Substitutions in a minibinder against GDSL esterase/lipase 1-like

The target is GDSL esterase/lipase 1-like, from Anacardiaceae.

Target sequence: MPDVRERTNEIEVDCVERFMRHATLHNSFLSTVLEQFAHKHPDFKYALFDYYNALRNRTLHPTEYGFKVGNVACCGTGALNGHGCSSTEEPFNLCDDRNEYVFFDGGHTSDRANFQLAELMWRGPKDVTGPHYNVEMLFNL

Starting binder sequence: MDDEEFIKFLKKFLKKFLKKLEKELKKGKKVPLAVFSNYDGEIFSVLVNLLYALAGKKLPDSFKTIFI

Modelled complex:
Amino acid sequence: MPDVRERTNEIEVDCVERFMRHATLHNSFLSTVLEQFAHKHPDFKYALFDYYNALRNRTLHPTEYGFKVGNVACCGTGALNGHGCSSTEEPFNLCDDRNEYVFFDGGHTSDRANFQLAELMWRGPKDVTGPHYNVEMLFNL
Amino acid sequence: MDDEEFIKFLKKFLKKFLKKLEKELKKGKKVPLAVFSNYDGEIFSVLVNLLYALAGKKLPDSFKTIFI
Repeated sequence: MPDVRERTNEIEVDCVERFMRHATLHNSFLSTVLEQFAHKHPDFKYALFDYYNALRNRTLHPTEYGFKVGNVACCGTGALNGHGCSSTEEPFNLCDDRNEYVFFDGGHTSDRANFQLAELMWRGPKDVTGPHYNVEMLFNL
Repeated sequence: MDDEEFIKFLKKFLKKFLKKLEKELKKGKKVPLAVFSNYDGEIFSVLVNLLYALAGKKLPDSFKTIFI
């Protein structure tokens, strides 16, 4: 998120790397426990959406996903434009076309990014939603 | 928090999460679930609303979304 990255402008790289490593650990452990639970409970079916990597890919490679800007917010102030969107007391920046941005403000993805993420949850491939189902498949059970 | 402390916290958290899932299954409902990882705040509510729009209707009672 841009507001987190702006705050880490003066924080050690090790803290950012620890956060990313912990997110990866969380995803890995969650995947393992859900699969074990599904084996124990045959009526339990699930879809696991890898939100972290879906967002990270758009942040790092925005043009591959139809954005021009991946790590700077459309609305705000500061280093990554990550604070102060819609302030009535202080000026803030607002980009010309929010559809070019992965992030609308420091805490929120843009509407276009949200639509892409929702489509991935609904009918995404198994390396993004899985390992067995996406949400569309669960609805049709 | 270092990696070892995080792993310990995560195992405890996931144990509570699985307890909750088992409780829901014992209510006699077959529940397909969609689970998110690394969720951050209000972004999720927007995604849920978009899922409803893509589905074209309200989620069935047997469908549950659990977030961590």

All structures and binding effects described here come from computation rather than measurement.

The first mutant changes the binder's phenylalanine 6 to leucine and is less likely to bind, by the model. Phe6, in the first helix, rests against target His22 and Leu25, whereas the mutant cannot be placed reliably. Leucine may be a poor substitute for a flat ring there.

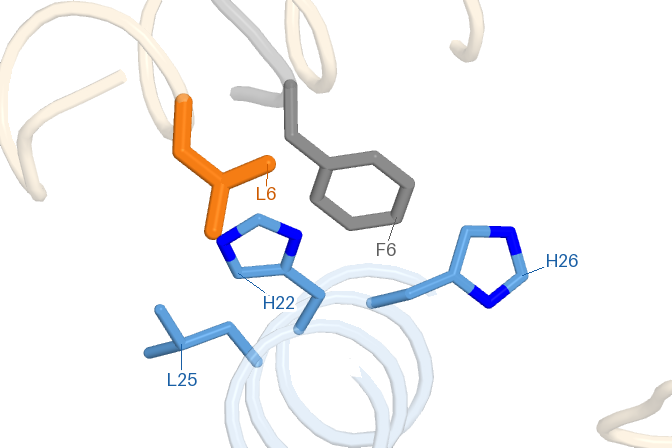
Phenylalanine 6 to leucine, with the old side chain gray, the new one orange, and target His22, Leu25 and His26 blue. Dashes in these pictures mark polar contacts in a single prediction; some don't hold up in repeat predictions, and the text doesn't count them.

Changing asparagine 38 to glycine leaves the prediction about level. This loop residue lies against target Tyr52, while glycine only grazes Tyr52 and His26. The side chain seems dispensable in this setting, but the starting sequence remains the working design.

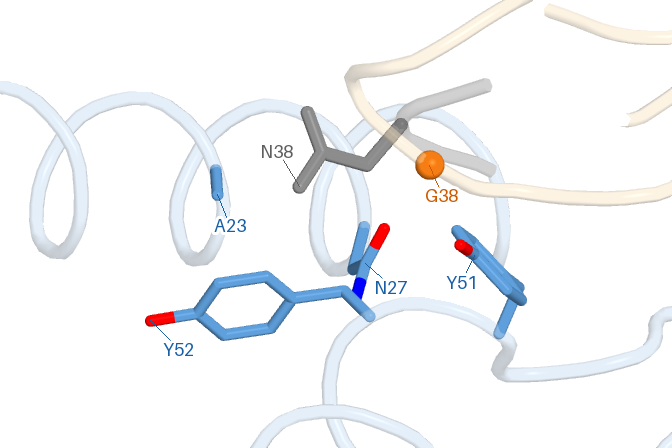
Asparagine 38 to glycine, with target Ala23, Asn27, Tyr51 and Tyr52.

Tyrosine 52 to leucine, in the binder's second helix, makes no appreciable predicted difference and is set aside. Neither side chain touches the target steadily, which may explain the indifference.

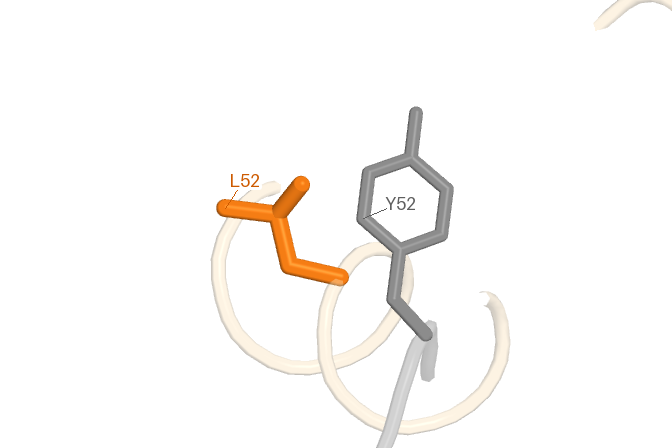
Tyrosine 52 to leucine, with the old binder laid onto the new pose.

A combined mutant changes lysine 11, leucine 18 and leucine 50 to isoleucine, and leucine 21 to phenylalanine. By the model it is about as likely to bind, and it is not kept. In the first helix, position 11 loses target Phe29, Ile18 adds target Val33, and Phe21 retains target Phe37 and Phe44. In the second, Ile50 adds target Phe115. These changes may offset one another.

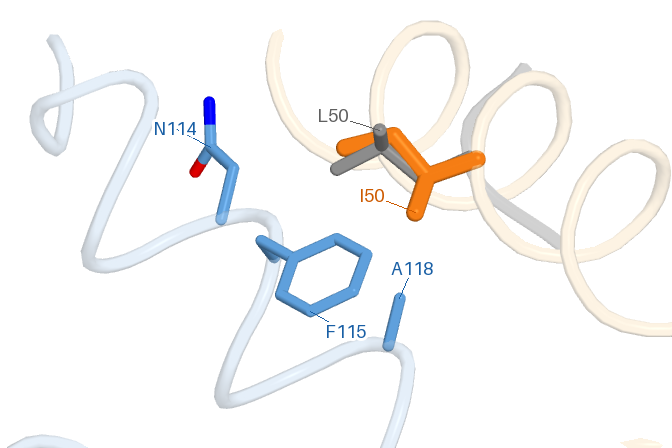
Leucine 50 to isoleucine, with target Asn114, Phe115 and Ala118.

Methionine 1 to leucine brings a predicted loss. The binder's terminal methionine only brushes target Arg18 and His22, and the mutant has no dependable modelled placement. Such faint contacts do not explain the result.

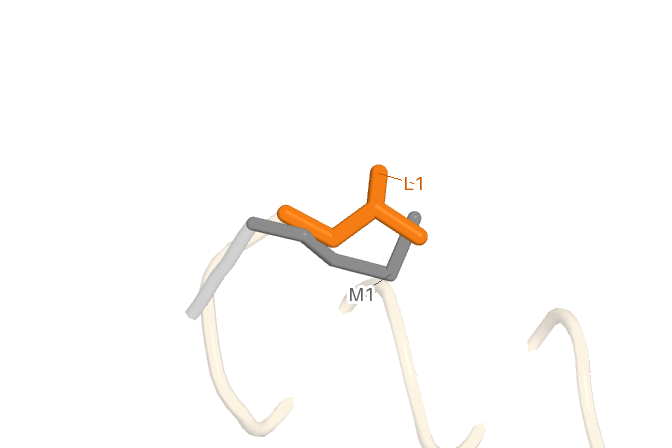
Methionine 1 to leucine, with no target residue near enough to draw.

Valine 31 to leucine, proline 32 to lysine, leucine 51 to isoleucine and isoleucine 68 to valine together give a predicted gain, and this mutant becomes the working design. In the binder's first strand, Val31 hardly reached the target, but Leu31 meets target Phe44 and forms backbone hydrogen bonds with Asp43 and Lys45. Lys32 bonds to the backbone of target Leu141, where proline lay against Leu138. Ile51 keeps target Met121 but loses Trp122, and Val68 keeps target Leu30 while its backbone bonds to His26. Removing proline, which suits strands poorly, may help extend the pairing with the target's strand, though no substitution can be credited alone.

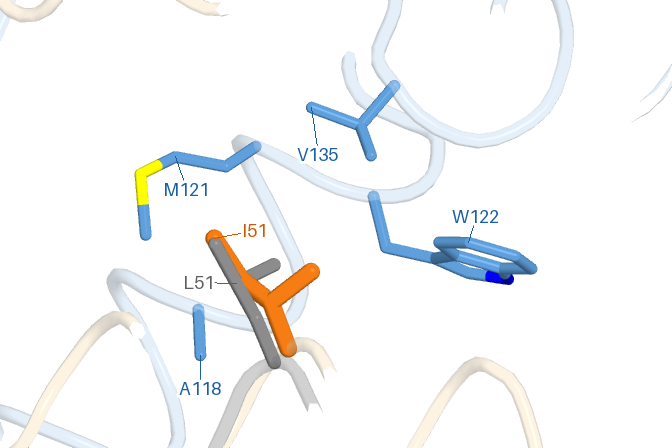
Leucine 51 to isoleucine, with target Ala118, Met121, Trp122 and Val135.

The next mutant combines phenylalanine 6 to alanine, leucine 21 to tyrosine, valine 35 to threonine and tyrosine 39 to phenylalanine. The model finds it less likely to bind and settles on no reliable complex. Alanine removes the ring at position 6, while hydroxyls arrive where Leu21 met target Phe37 and Phe44 and where Val35 met target Leu34 and Leu48. Binder Tyr39 had no steady contact. Lost packing and buried polarity are both plausible causes, but cannot be separated.

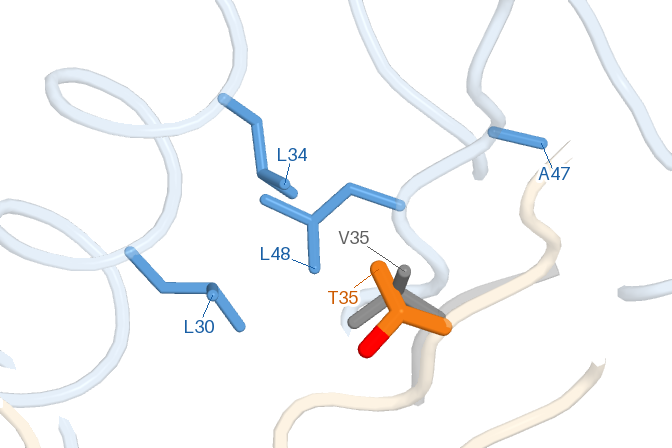
Valine 35 to threonine, with target Leu30, Leu34, Ala47 and Leu48.

With phenylalanine 6 to tyrosine, predicted binding is essentially unchanged, and phenylalanine stays. Tyr6 keeps target His22 and trades packing against Leu25 for a hydrogen bond to His26. Beside the leucine result, this suggests that the position prefers an aromatic ring.

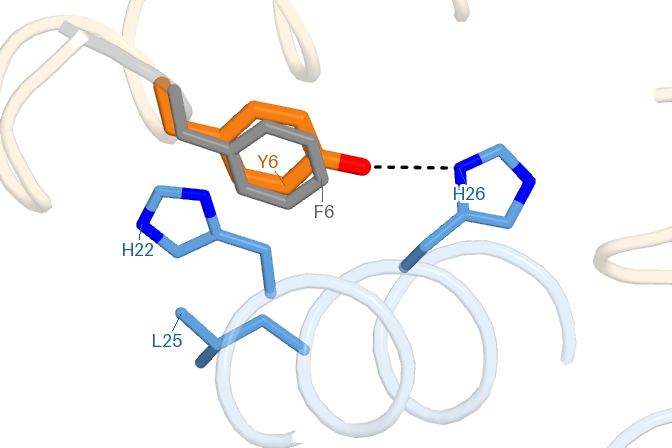
Phenylalanine 6 to tyrosine, with target His22, Leu25 and His26.

Phenylalanine 17 to alanine produces a predicted loss. Phe17 only skims target Leu30 and Leu34 in the working design, yet without it the binder's placement becomes uncertain. The ring may support the binder's own fold from the first helix, since its target contacts explain little.

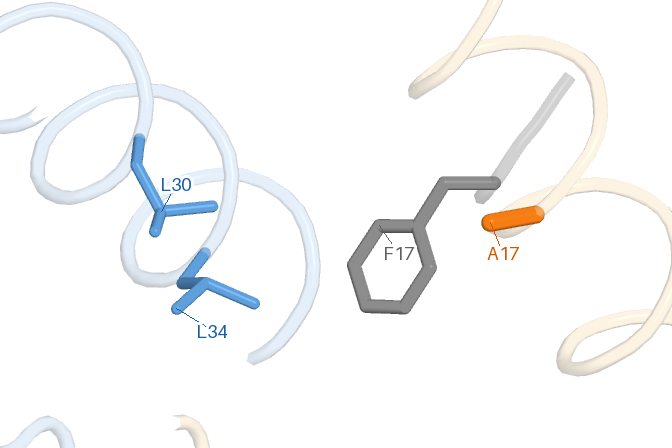
Phenylalanine 17 to alanine, with target Leu30 and Leu34.

Lysine 11 to isoleucine, now alone, yields neither a predicted gain nor a loss and is not retained. The long lysine side chain lies along target Phe29, which isoleucine scarcely reaches. Added hydrophobicity apparently offers nothing here.

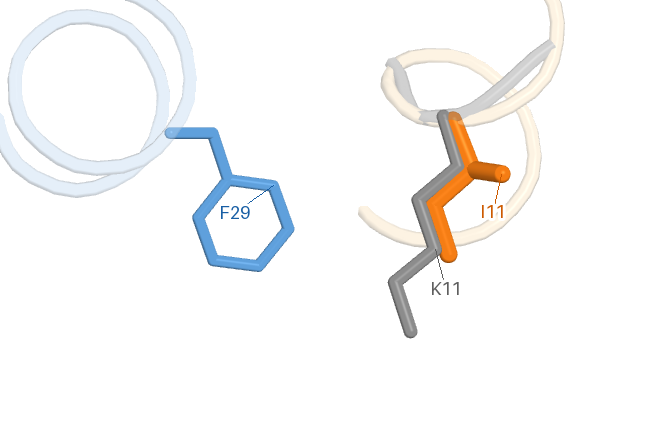
Lysine 11 to isoleucine, with target Phe29.

Isoleucine 43 to aspartate makes the binder more likely to bind, by the model, and is carried forward. This loop position touched target His108 and Thr109 and now touches only His108. A small charged residue may suit those polar surroundings better. Contacts also shift elsewhere: binder Lys32 gains a hydrogen bond to the backbone of target Leu138, while binder Leu47 loses target Met121, so the cause may not be local.

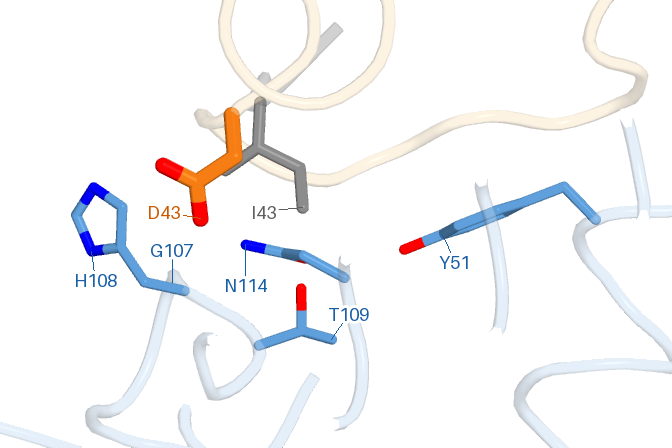
Isoleucine 43 to aspartate, with target Tyr51, Gly107, His108, Thr109 and Asn114.

Leucine 33 to alanine is a predicted gain and joins the working design. Alanine preserves this strand position's contact with target Phe44 and its backbone bonds to Lys45 and Ala47, so leucine's bulk appears unnecessary. Meanwhile binder Tyr39 settles against target Phe19, His22 and Ala23, as binder Asn38 gives up hydrogen bonds to target Ala23 and Asn27. The smaller side chain may let the binder seat differently.

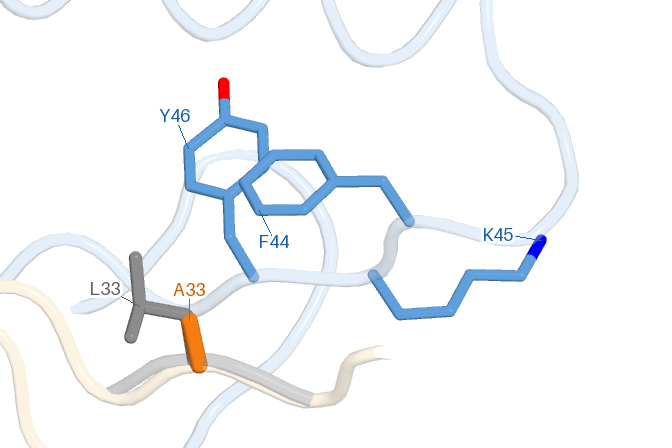
Leucine 33 to alanine, with target Phe44, Lys45 and Tyr46.

Asparagine 38 to glycine, repeated on this working design, gives a predicted loss. Neither residue makes much target contact. Neighbouring binder Ser37 gains backbone bonds to target Tyr51 and Tyr52, but the binder loses some packing against target Phe19, His41 and Phe44. Since the same substitution was neutral earlier, the cost of a more flexible loop seems to depend on the surrounding sequence.

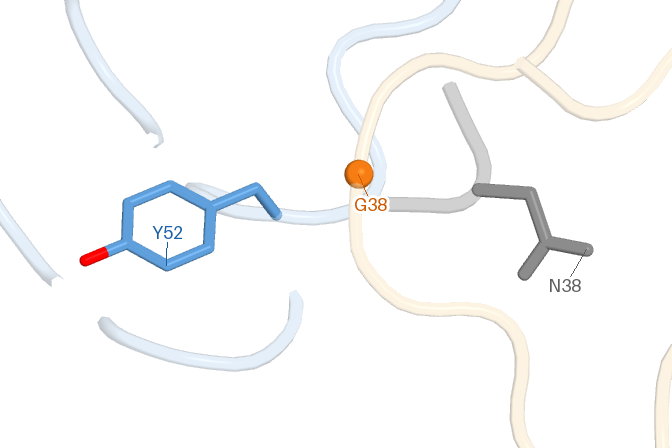
Asparagine 38 to glycine beside target Tyr52, with the old binder laid onto the new pose.

Changing leucine 59 to proline raises the modelled likelihood of binding, and the substitution is kept. Both residues touch target Phe139 from the loop after the second helix. The new contacts arise nearby: binder Tyr52 reaches target Phe139, binder Leu54 reaches target Phe115, and binder Lys57 hydrogen-bonds to target Asn140. Proline may stiffen the loop in a shape that presents these neighbours well.

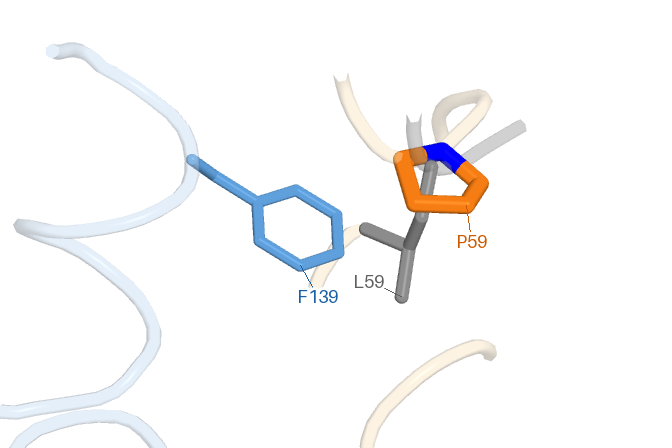
Leucine 59 to proline, with target Phe139.

Methionine 1 to tryptophan, phenylalanine 13 to tyrosine, isoleucine 51 to threonine and leucine 54 to tyrosine together cause a large predicted loss. Positions 1 and 13 have little target contact before or after. Thr51 exchanges target Met121 for Trp122, bringing a hydroxyl into a nonpolar patch. Tyr54 hydrogen-bonds to target Glu119 and Arg123 but leaves Phe115 and Ala118. The new polar bonds may fail to repay the disturbed packing, although no single cause is isolated.

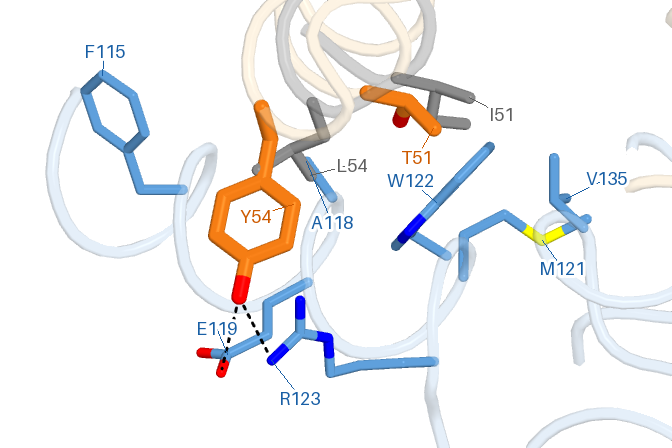
Leucine 54 to tyrosine and isoleucine 51 to threonine, with target Phe115, Ala118, Glu119, Met121, Trp122 and Arg123.

Alanine 34 to isoleucine leaves the binder far less likely to bind, by the model. From the first strand, Ala34 lightly touches target Ala47, Met121, Val135 and Leu138. Isoleucine presses against target Val135, while binder Leu10, Leu25 and Tyr39 each lose a contact farther away. The branched side chain probably overfills a tight space and shifts the binder.

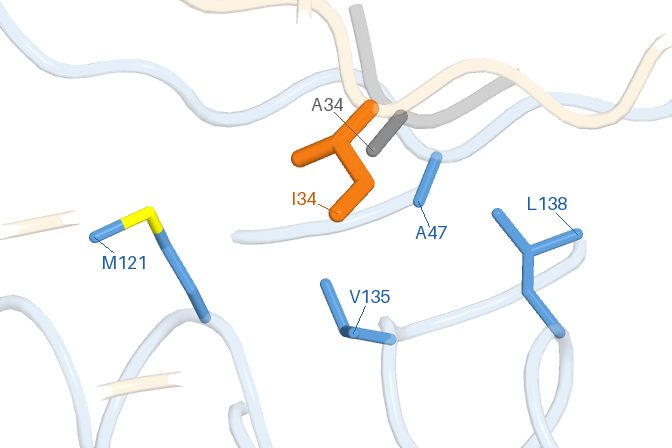
Alanine 34 to isoleucine, with target Ala47, Met121, Val135 and Leu138.

The best design is therefore the one completed by leucine 59 to proline. It carries Leu31, Lys32, Ala33, Asp43, Ile51, Pro59 and Val68, and represents a large predicted gain over the start, with a confidently modelled interface.

Final binder sequence: MDDEEFIKFLKKFLKKFLKKLEKELKKGKKLKAAVFSNYDGEDFSVLVNLIYALAGKKPPDSFKTIFV

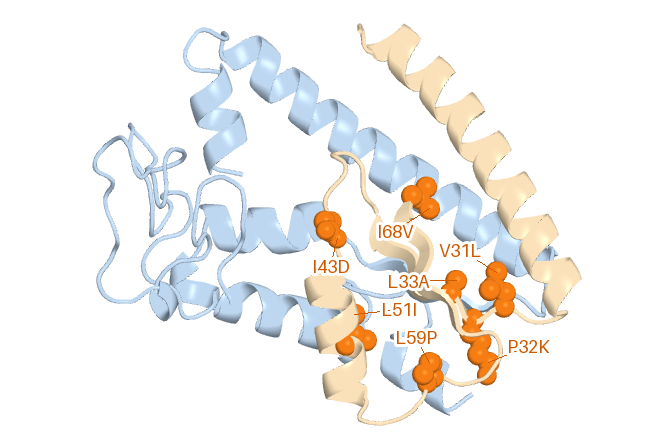
The final complex, with the target pale blue, the binder pale orange, and side chains that differ from the start as orange spheres.

The predictions favor a binder that covers two largely nonpolar target surfaces and pairs with the strand between them. The binder's first helix should offer an aromatic ring at position 6 and hydrophobic side chains at 7, 10, 14, 18, 21 and 25 to the target surface running from His22 to Phe44, while keeping its own Phe17. Binder positions 31, 33 and 35 supply the backbone pairing, with alanine preferred at 33 and 34 and nonpolar valine retained at 35. In the second helix, aliphatic residues at 47, 50, 51 and 54 cover the patch around target Ala118, Met121 and Trp122. The binder's loops do best with Asn38, Asp43 and Pro59, the last against target Phe139. The predictions argue against adding bulk at 34, removing the rings at 6 or 17, and replacing Met1 with leucine. Less certainly, because the evidence comes from combined mutants, they also disfavor hydroxyl groups at 21, 35, 51 and 54.